# Editing a nanobody against a Bacillaceae metal transporter

An exposed stretch of β-strand poses an awkward chemical problem. Its backbone offers hydrogen bonds that water already satisfies, and its side chains alternate between greasy and polar, so a binder has to suit both kinds of surface within a short span. The site here combines such a strand with nearby helix and loop residues. It belongs to a metal transporter from Bacillaceae, and the sequence may be just one domain of that protein.

Target: MATVKFQLEPLTCPSCVHKIEKALNKMDGVEEAKVLFNSSKVKATFHEETVSAEKLQETIEKLGYPVID

Starting nanobody: QVQLQESGGGLVQAGGSLRLSCAASGHAQSIWITGWFRQAPGKEREFVGAIDLRDGTTSYADSVKDRFTISRDNAKNTVYLEMNNLKPEDTAVYYCAATLIWVEQAYLAVFYKYWGQGTQVTVSS

This is the structural model for those sequences.
Amino acid sequence: MATVKFQLEPLTCPSCVHKIEKALNKMDGVEEAKVLFNSSKVKATFHEETVSAEKLQETIEKLGYPVID
Amino acid sequence: QVQLQESGGGLVQAGGSLRLSCAASGHAQSIWITGWFRQAPGKEREFVGAIDLRDGTTSYADSVKDRFTISRDNAKNTVYLEMNNLKPEDTAVYYCAATLIWVEQAYLAVFYKYWGQGTQVTVSS
């Protein structure tokens, strides 16, 4: 298992937290995903043999939340 | 959009010291973690150590712990690997690598997006 943090552009609404967490937590291989609203980061723990950090990032960006990369 | 350049490799006698440099350019301020890896001929690449450039936290492989120290100069976008009490088994090509995301398992090469060209370190007995 691996744990990563993504830095997002500043989040402006609390409902973004739920949207991102729900999408990531339902992905196969994701053990836990948590949005740190005050710092605009996403912390994810996942099985790297099942899902990649790149796929997690793509998912966040497809929801409309750019990752600073 | 990040370029890494290692320098400082060379030939040194056992028990000696070297300092390697990893100079970053391009979007260097976006780097979260810089790692050092090495590869000896005929062996798999192995983790040496890493530094979190935002909080200064370092980690090391057990084989180099207490002999190697990683430091940084953020103004120069440069990370250093100080190698002391070198042994012949430290002979390898040393690579620096960078990731723009934070990763807890910084020893895993797969999370490093950008890599330098490598610098040869040879430790003679």

None of these binders has been made or assayed, so every structure and binding effect below is a prediction. Residues are numbered sequentially along each chain, without an antibody numbering scheme.

At the start, the nanobody's CDR3 loop runs along the target's strand from Ala2 to Phe6, while Trp32 in CDR1 rests against the target's Lys5 and Lys41. Each variant makes one edit to the running best and is compared with it.

## E104Q

The binder's Glu104, in CDR3, pairs backbone to backbone with the target's Thr3, and also packs against it and makes a further hydrogen bond to it. Does E104Q make the nanobody a weaker binder?

No, predicted binding is about the same, and the starting design remains the running best. Gln104 keeps the backbone pairing and the packing but loses the additional hydrogen bond. Neither that bond nor the negative charge seems to contribute much.

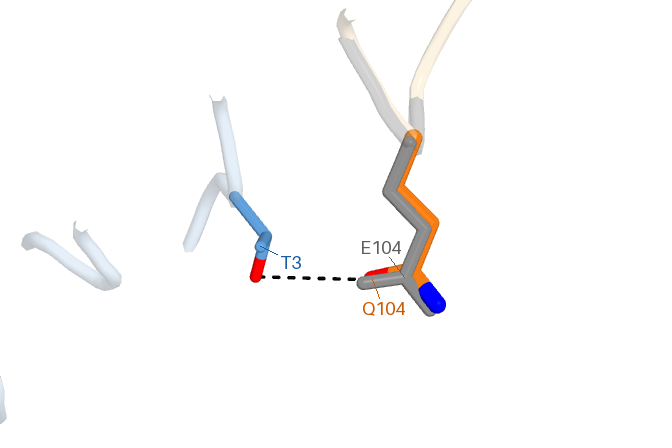
E104Q beside the target's Thr3, with the old side chain in gray, the new one in orange and target residues in blue. Throughout, dashed lines are the polar contacts of just the one model drawn; some don't hold up in repeat predictions, and the text doesn't count them.

## I101L

Ile101, in CDR3, sits against the target's Val4 and Phe6, hydrophobic residues on the same face of the strand. Does I101L compromise binding?

Yes, the model has binding weakened, and the edit is dropped. Leu101 touches the same residues, so the contacts alone don't explain the loss. Leucine branches farther from the backbone than isoleucine and may fit this surface less closely.

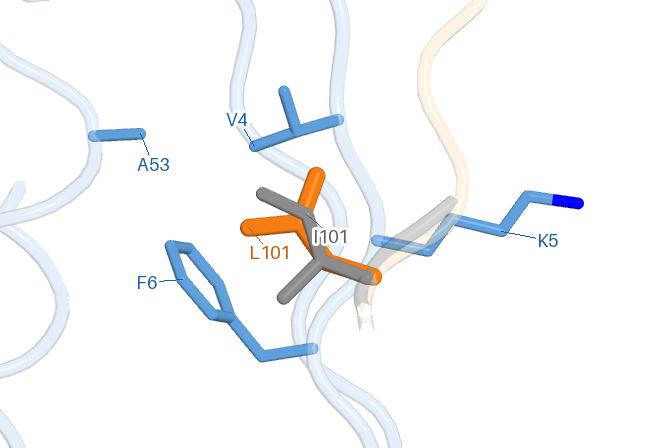
I101L with the target's Val4, Lys5, Phe6 and Ala53.

## R54E

The binder's Arg54, in CDR2, only grazes the target's Gln7. With R54E in place, would the complex be more or less stable?

Far less stable, by prediction, so arginine stays. The model can no longer place the binder on the target with confidence. So faint a contact hardly accounts for this. Reversing the charge might disturb the nanobody's own loops or its overall electrostatic match to the target.

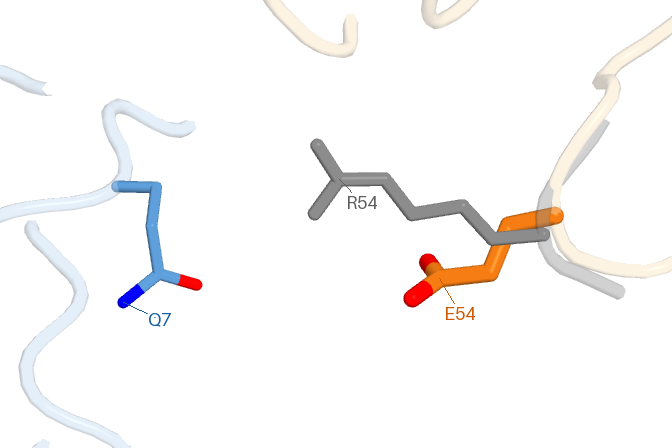
R54E near the target's Gln7.

## I101F

I101F puts an aromatic ring where the binder's Ile101 meets the target's Val4 and Phe6. Does it weaken binding?

No, binding is predicted to be stronger, and this variant becomes the running best. Phe101 keeps those contacts and also reaches Ala53 in a target helix, while the binder's Glu104 stops packing against Thr3. The larger ring probably bridges strand and helix, burying hydrophobic surface that isoleucine and leucine leave uncovered.

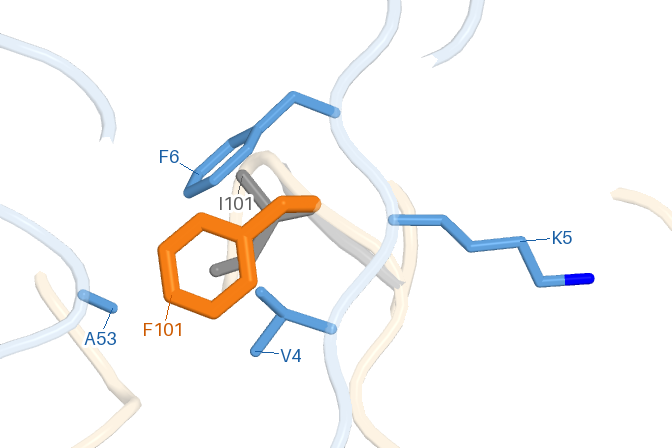
I101F among the target's Val4, Lys5, Phe6 and Ala53.

## V103L

Val103, in the middle of the CDR3 stretch that follows the strand, nestles against the target's Val4. Is binding compromised by V103L?

Yes, heavily so in the prediction, and valine is kept. Leu103 only brushes Thr3 and Val4. The binder's Trp102 loses its packing on Thr3, while Glu104 gains packing there and Phe111 picks up the target's Glu48. These shifts suggest that the longer side chain nudges the loop out of its close fit.

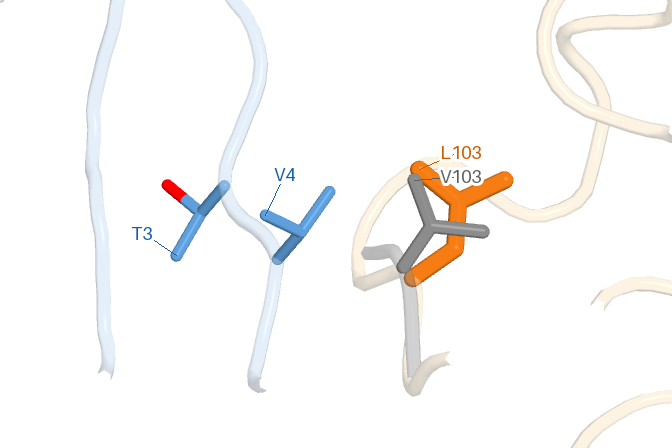
V103L beside the target's Thr3 and Val4.

## Q105E

Gln105, in CDR3, lies against the target's Ala2 and hydrogen-bonds to the backbone of Thr3. Would Q105E leave the complex more or less stable?

The computed complex is much less stable, and the edit is set aside. No reliable binding arrangement emerges. Glutamine's amide can donate a hydrogen bond to a backbone carbonyl, which a charged glutamate cannot do. The edit may therefore both remove a bond and strand a charge against the target.

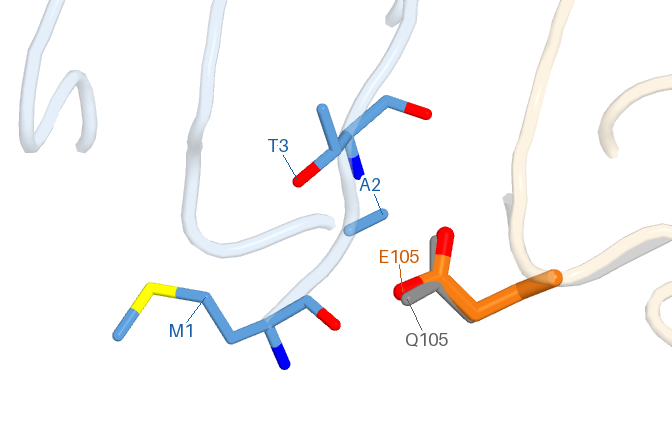
Q105E, with the variant laid onto the earlier design's pose, beside the target's Met1, Ala2 and Thr3.

## F111Y

Phe111, later in CDR3, occupies a nonpolar patch formed by the target's Ala2, Phe46 and Ala53. Does adding a hydroxyl with F111Y make a weaker binder?

Yes, a far weaker one is predicted, so Phe111 stays. The model finds no convincing placement for this variant. A plausible reason is that the hydroxyl needs both room and a hydrogen-bond partner, and this patch supplies them poorly.

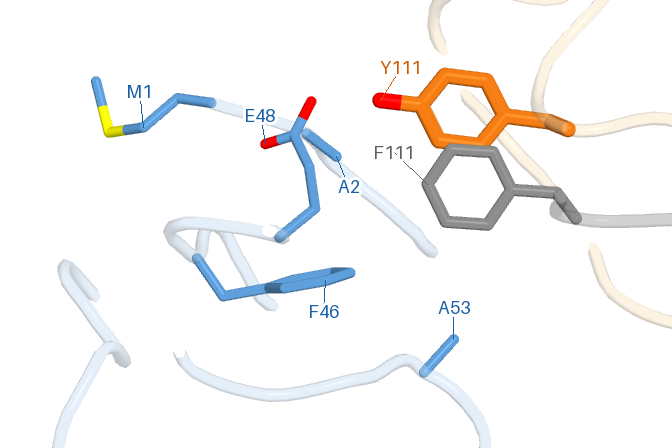
F111Y with the target's Met1, Ala2, Phe46, Glu48 and Ala53.

## W102D

The binder's Trp102 spreads across the target's Thr3, Val4 and Lys5, and its backbone pairs with that of Lys5. Does W102D compromise the interaction?

Yes, predicted binding suffers severely, and the edit is discarded. How this variant would sit on the target is left uncertain. Aspartate might look like a partner for Lys5, but it cannot replace the broad indole surface, which probably also shelters the backbone hydrogen bond from water.

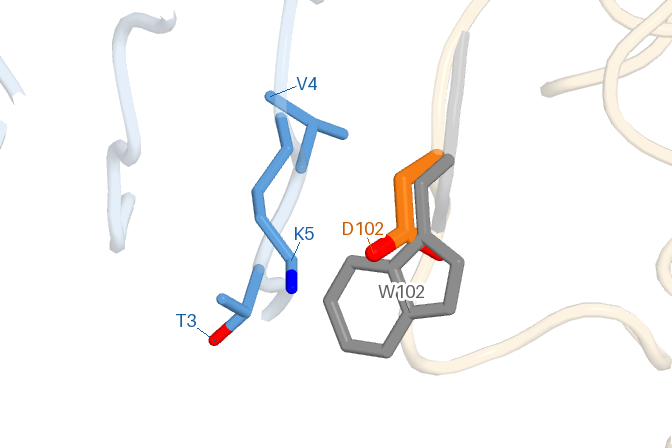
W102D, with the variant laid onto the earlier design's pose, next to the target's Thr3, Val4 and Lys5.

## F101P

The binder's Phe101 spans the target's Val4, Phe6 and Ala53. If F101P goes in, is the complex more or less stable?

It is expected to be far less stable, and Phe101 is retained. The model settles on no trustworthy complex. Proline has little of phenylalanine's reach, and it constrains the backbone right beside Trp102, so it may spoil packing and strand pairing together.

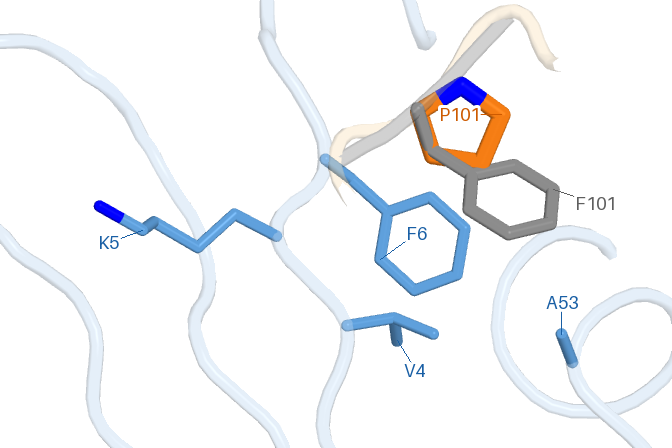
F101P with the target's Val4, Lys5, Phe6 and Ala53.

## L100T

Leu100, in CDR3, leans on Asp69, the loop residue that ends the target sequence. Does L100T weaken the binder?

No, predicted binding is far stronger, and this is the new running best. Thr100 still packs against Asp69, although the binder's Ser30 loses a hydrogen bond to that residue's backbone. The contacts don't account for so large a gain, but a small polar side chain is likely a better neighbor for a carboxylate than a greasy leucine.

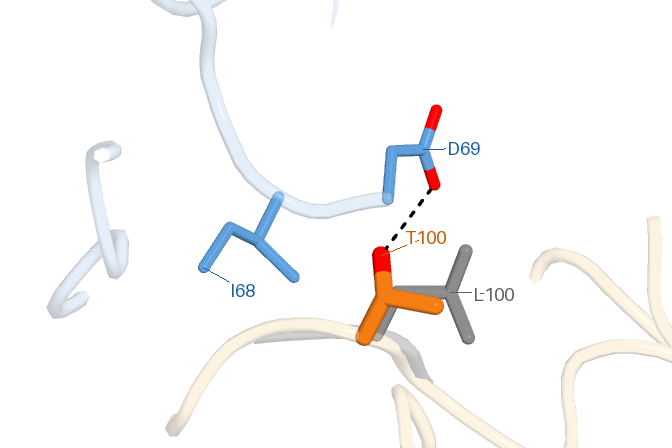
L100T beside the target's Ile68 and Asp69.

## S30H

Ser30, in CDR1, now simply rests against the target's Asp69. Is binding compromised by S30H?

No, the model has it strengthened, and the edit joins the running best. His30 packs against both Ile68 and Asp69 and hydrogen-bonds to the backbone of Asp69. The imidazole seems suited to this mixed surface, offering a flat face for packing along with a polar nitrogen.

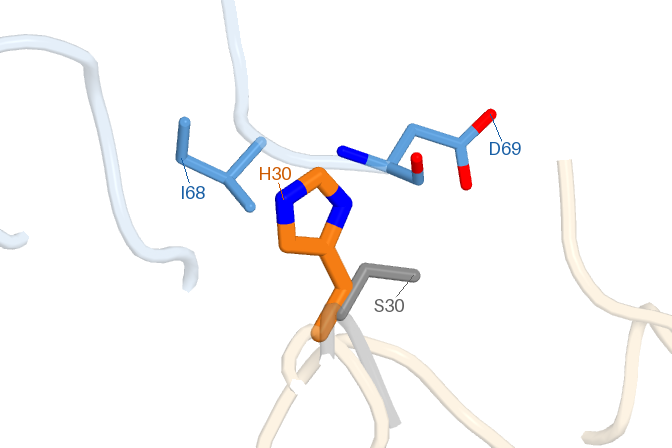
S30H beside the target's Ile68 and Asp69.

## Y114A

Tyr114, at the end of CDR3, makes only glancing contact with the target's Asp69. Would the complex be more or less stable with Y114A?

About equally stable in the prediction, so the running best keeps its tyrosine. Ala114 has no lasting contact with the target. The binder's Lys113 gives up its salt bridge with Asp69 and instead packs and pairs with the target's Glu54. The ring appears dispensable, and one salt bridge may compensate for the other.

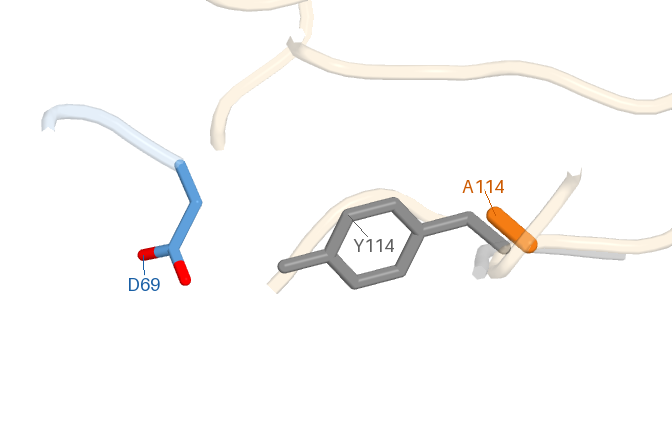
Y114A near the target's Asp69.

## F101V

F101V places a small, branched side chain where the binder's Phe101 touches the target's Val4, Phe6 and Ala53. Does that make a weaker binder?

Yes, much weaker by prediction, and the ring stays. Val101 touches Val4 and Phe6 but falls short of Ala53. The binder's Glu104 regains a hydrogen bond to Thr3 and Phe111 packs on Val4, apparently without making up the loss. Of the residues tried at 101, only phenylalanine is seen to reach the helix, which may explain its advantage.

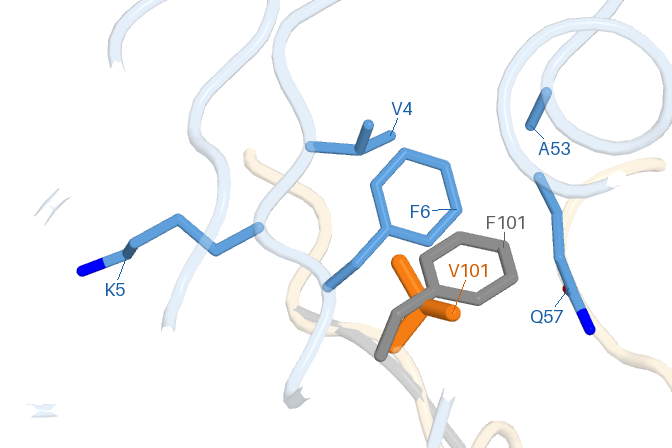
F101V with the target's Val4, Lys5, Phe6, Ala53 and Gln57.

## V103M

The binder's Val103 still sits against the target's Val4. Does V103M, with its longer and more flexible side chain, compromise binding?

Yes, computed binding is weaker, and the edit is not carried forward. Like leucine, Met103 merely skims Thr3 and Val4. Being hydrophobic seems insufficient here. Valine's compact shape, and the preference of β-branched residues for an extended backbone, may be what counts.

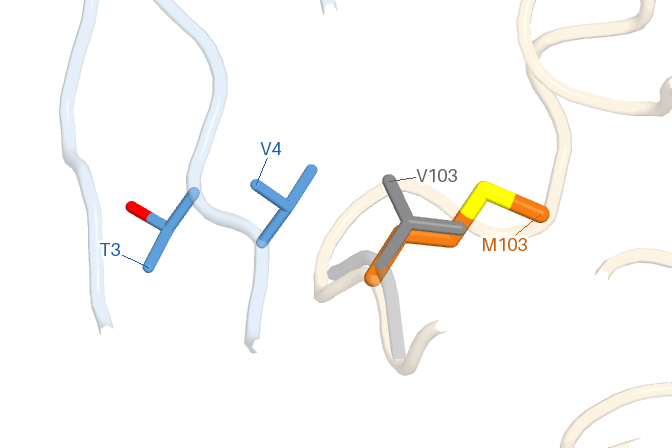
V103M beside the target's Thr3 and Val4.

## V103L with Thr100 and His30 present

V103L now meets a running best that carries Thr100 and His30, with Val103 packed on the target's Val4 as before. Is the resulting complex more or less stable?

Less stable in the model, though by a smaller margin than before, and valine stays. Leu103 again makes only faint contact with Thr3 and Val4, while the binder's Glu104 gains packing on Thr3 and Phe111 on Glu48. The recurring pattern suggests a local misfit that gains elsewhere may cushion but do not cure.

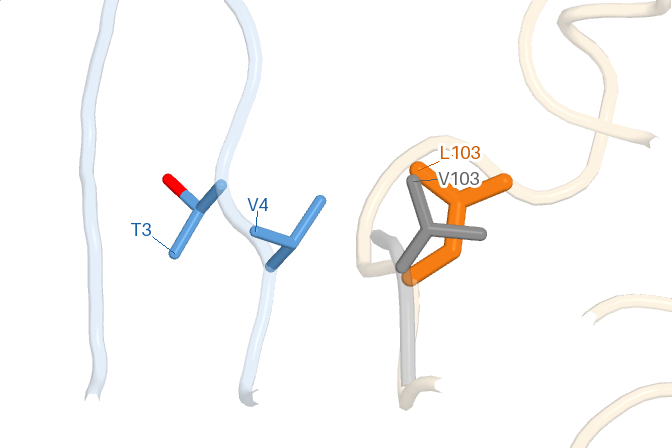
V103L with the target's Thr3 and Val4.

## E104L

In the running best, Glu104 holds the target's Thr3 only through their backbone hydrogen bond. Does E104L weaken binding?

No, predicted binding is essentially unchanged, and the running best stands. Leu104 preserves the backbone bond and adds packing against Thr3, to no clear benefit. Since glutamate, glutamine and leucine perform alike, the main chain probably does most of the work here.

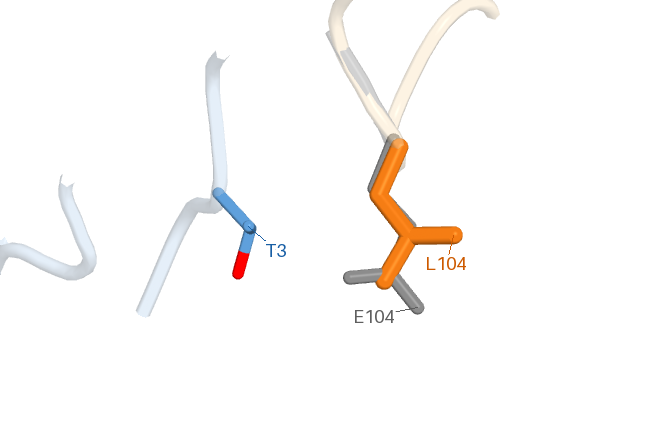
E104L beside the target's Thr3.

## E104Y

E104Y brings an aromatic ring to the position where the binder's Glu104 pairs with the backbone of the target's Thr3. Is binding compromised?

Yes, it is predicted to weaken, and Glu104 is kept. Tyr104 retains the backbone bond and adds no contact, so the contacts offer no explanation. The loop may accommodate a bulky ring less easily than the smaller side chains tried here.

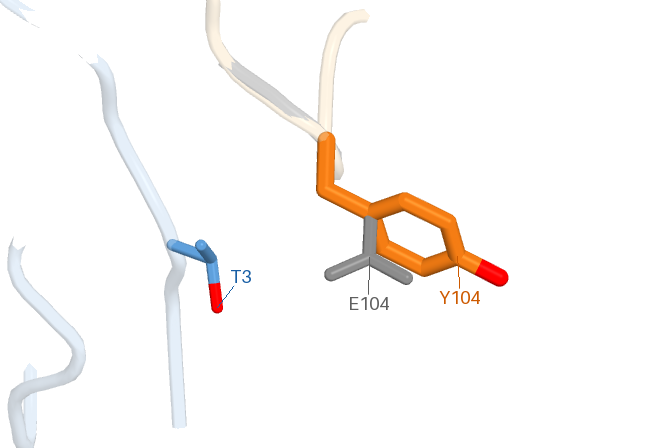
E104Y beside the target's Thr3.

## The resulting nanobody

The best design overall carries I101F, L100T and S30H. It is predicted to bind far better than the start, and the model is confident of its interface. In this complex Thr100 also hydrogen-bonds to the target's Asp69, which fits the idea that a polar residue suits that spot.

Final nanobody: QVQLQESGGGLVQAGGSLRLSCAASGHAQHIWITGWFRQAPGKEREFVGAIDLRDGTTSYADSVKDRFTISRDNAKNTVYLEMNNLKPEDTAVYYCAATTFWVEQAYLAVFYKYWGQGTQVTVSS

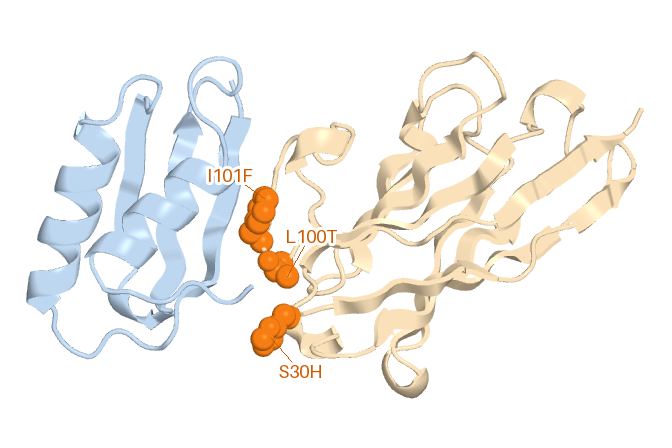
The whole final complex, with the target in pale blue, the binder in pale orange and the side chains that differ from the start as orange spheres.

## What this target wants

The predictions favor a CDR3 that pairs with the target's strand, through the backbones of binder residues 102 and 104, and covers the hydrophobic surface beside it. That means a phenylalanine at 101 reaching from Val4 and Phe6 to Ala53, a broad tryptophan at 102, a compact valine at 103, a neutral amide at 105 and a phenylalanine at 111 against Ala2, Phe46 and Ala53. Around the target's Ile68 and Asp69, they favor polar side chains that can both pack and hydrogen-bond, namely threonine at 100 and histidine at 30. The binder's Trp32 and Lys113 also contact the target, but neither was varied.

There is modelled freedom at binder position 114, and at 104 short of a tyrosine ring. The predictions argue against aliphatic residues or proline at 101, longer side chains at 103, a hydroxyl on the ring at 111, and acidic replacements for Trp102, Gln105 or even the lightly engaged Arg54.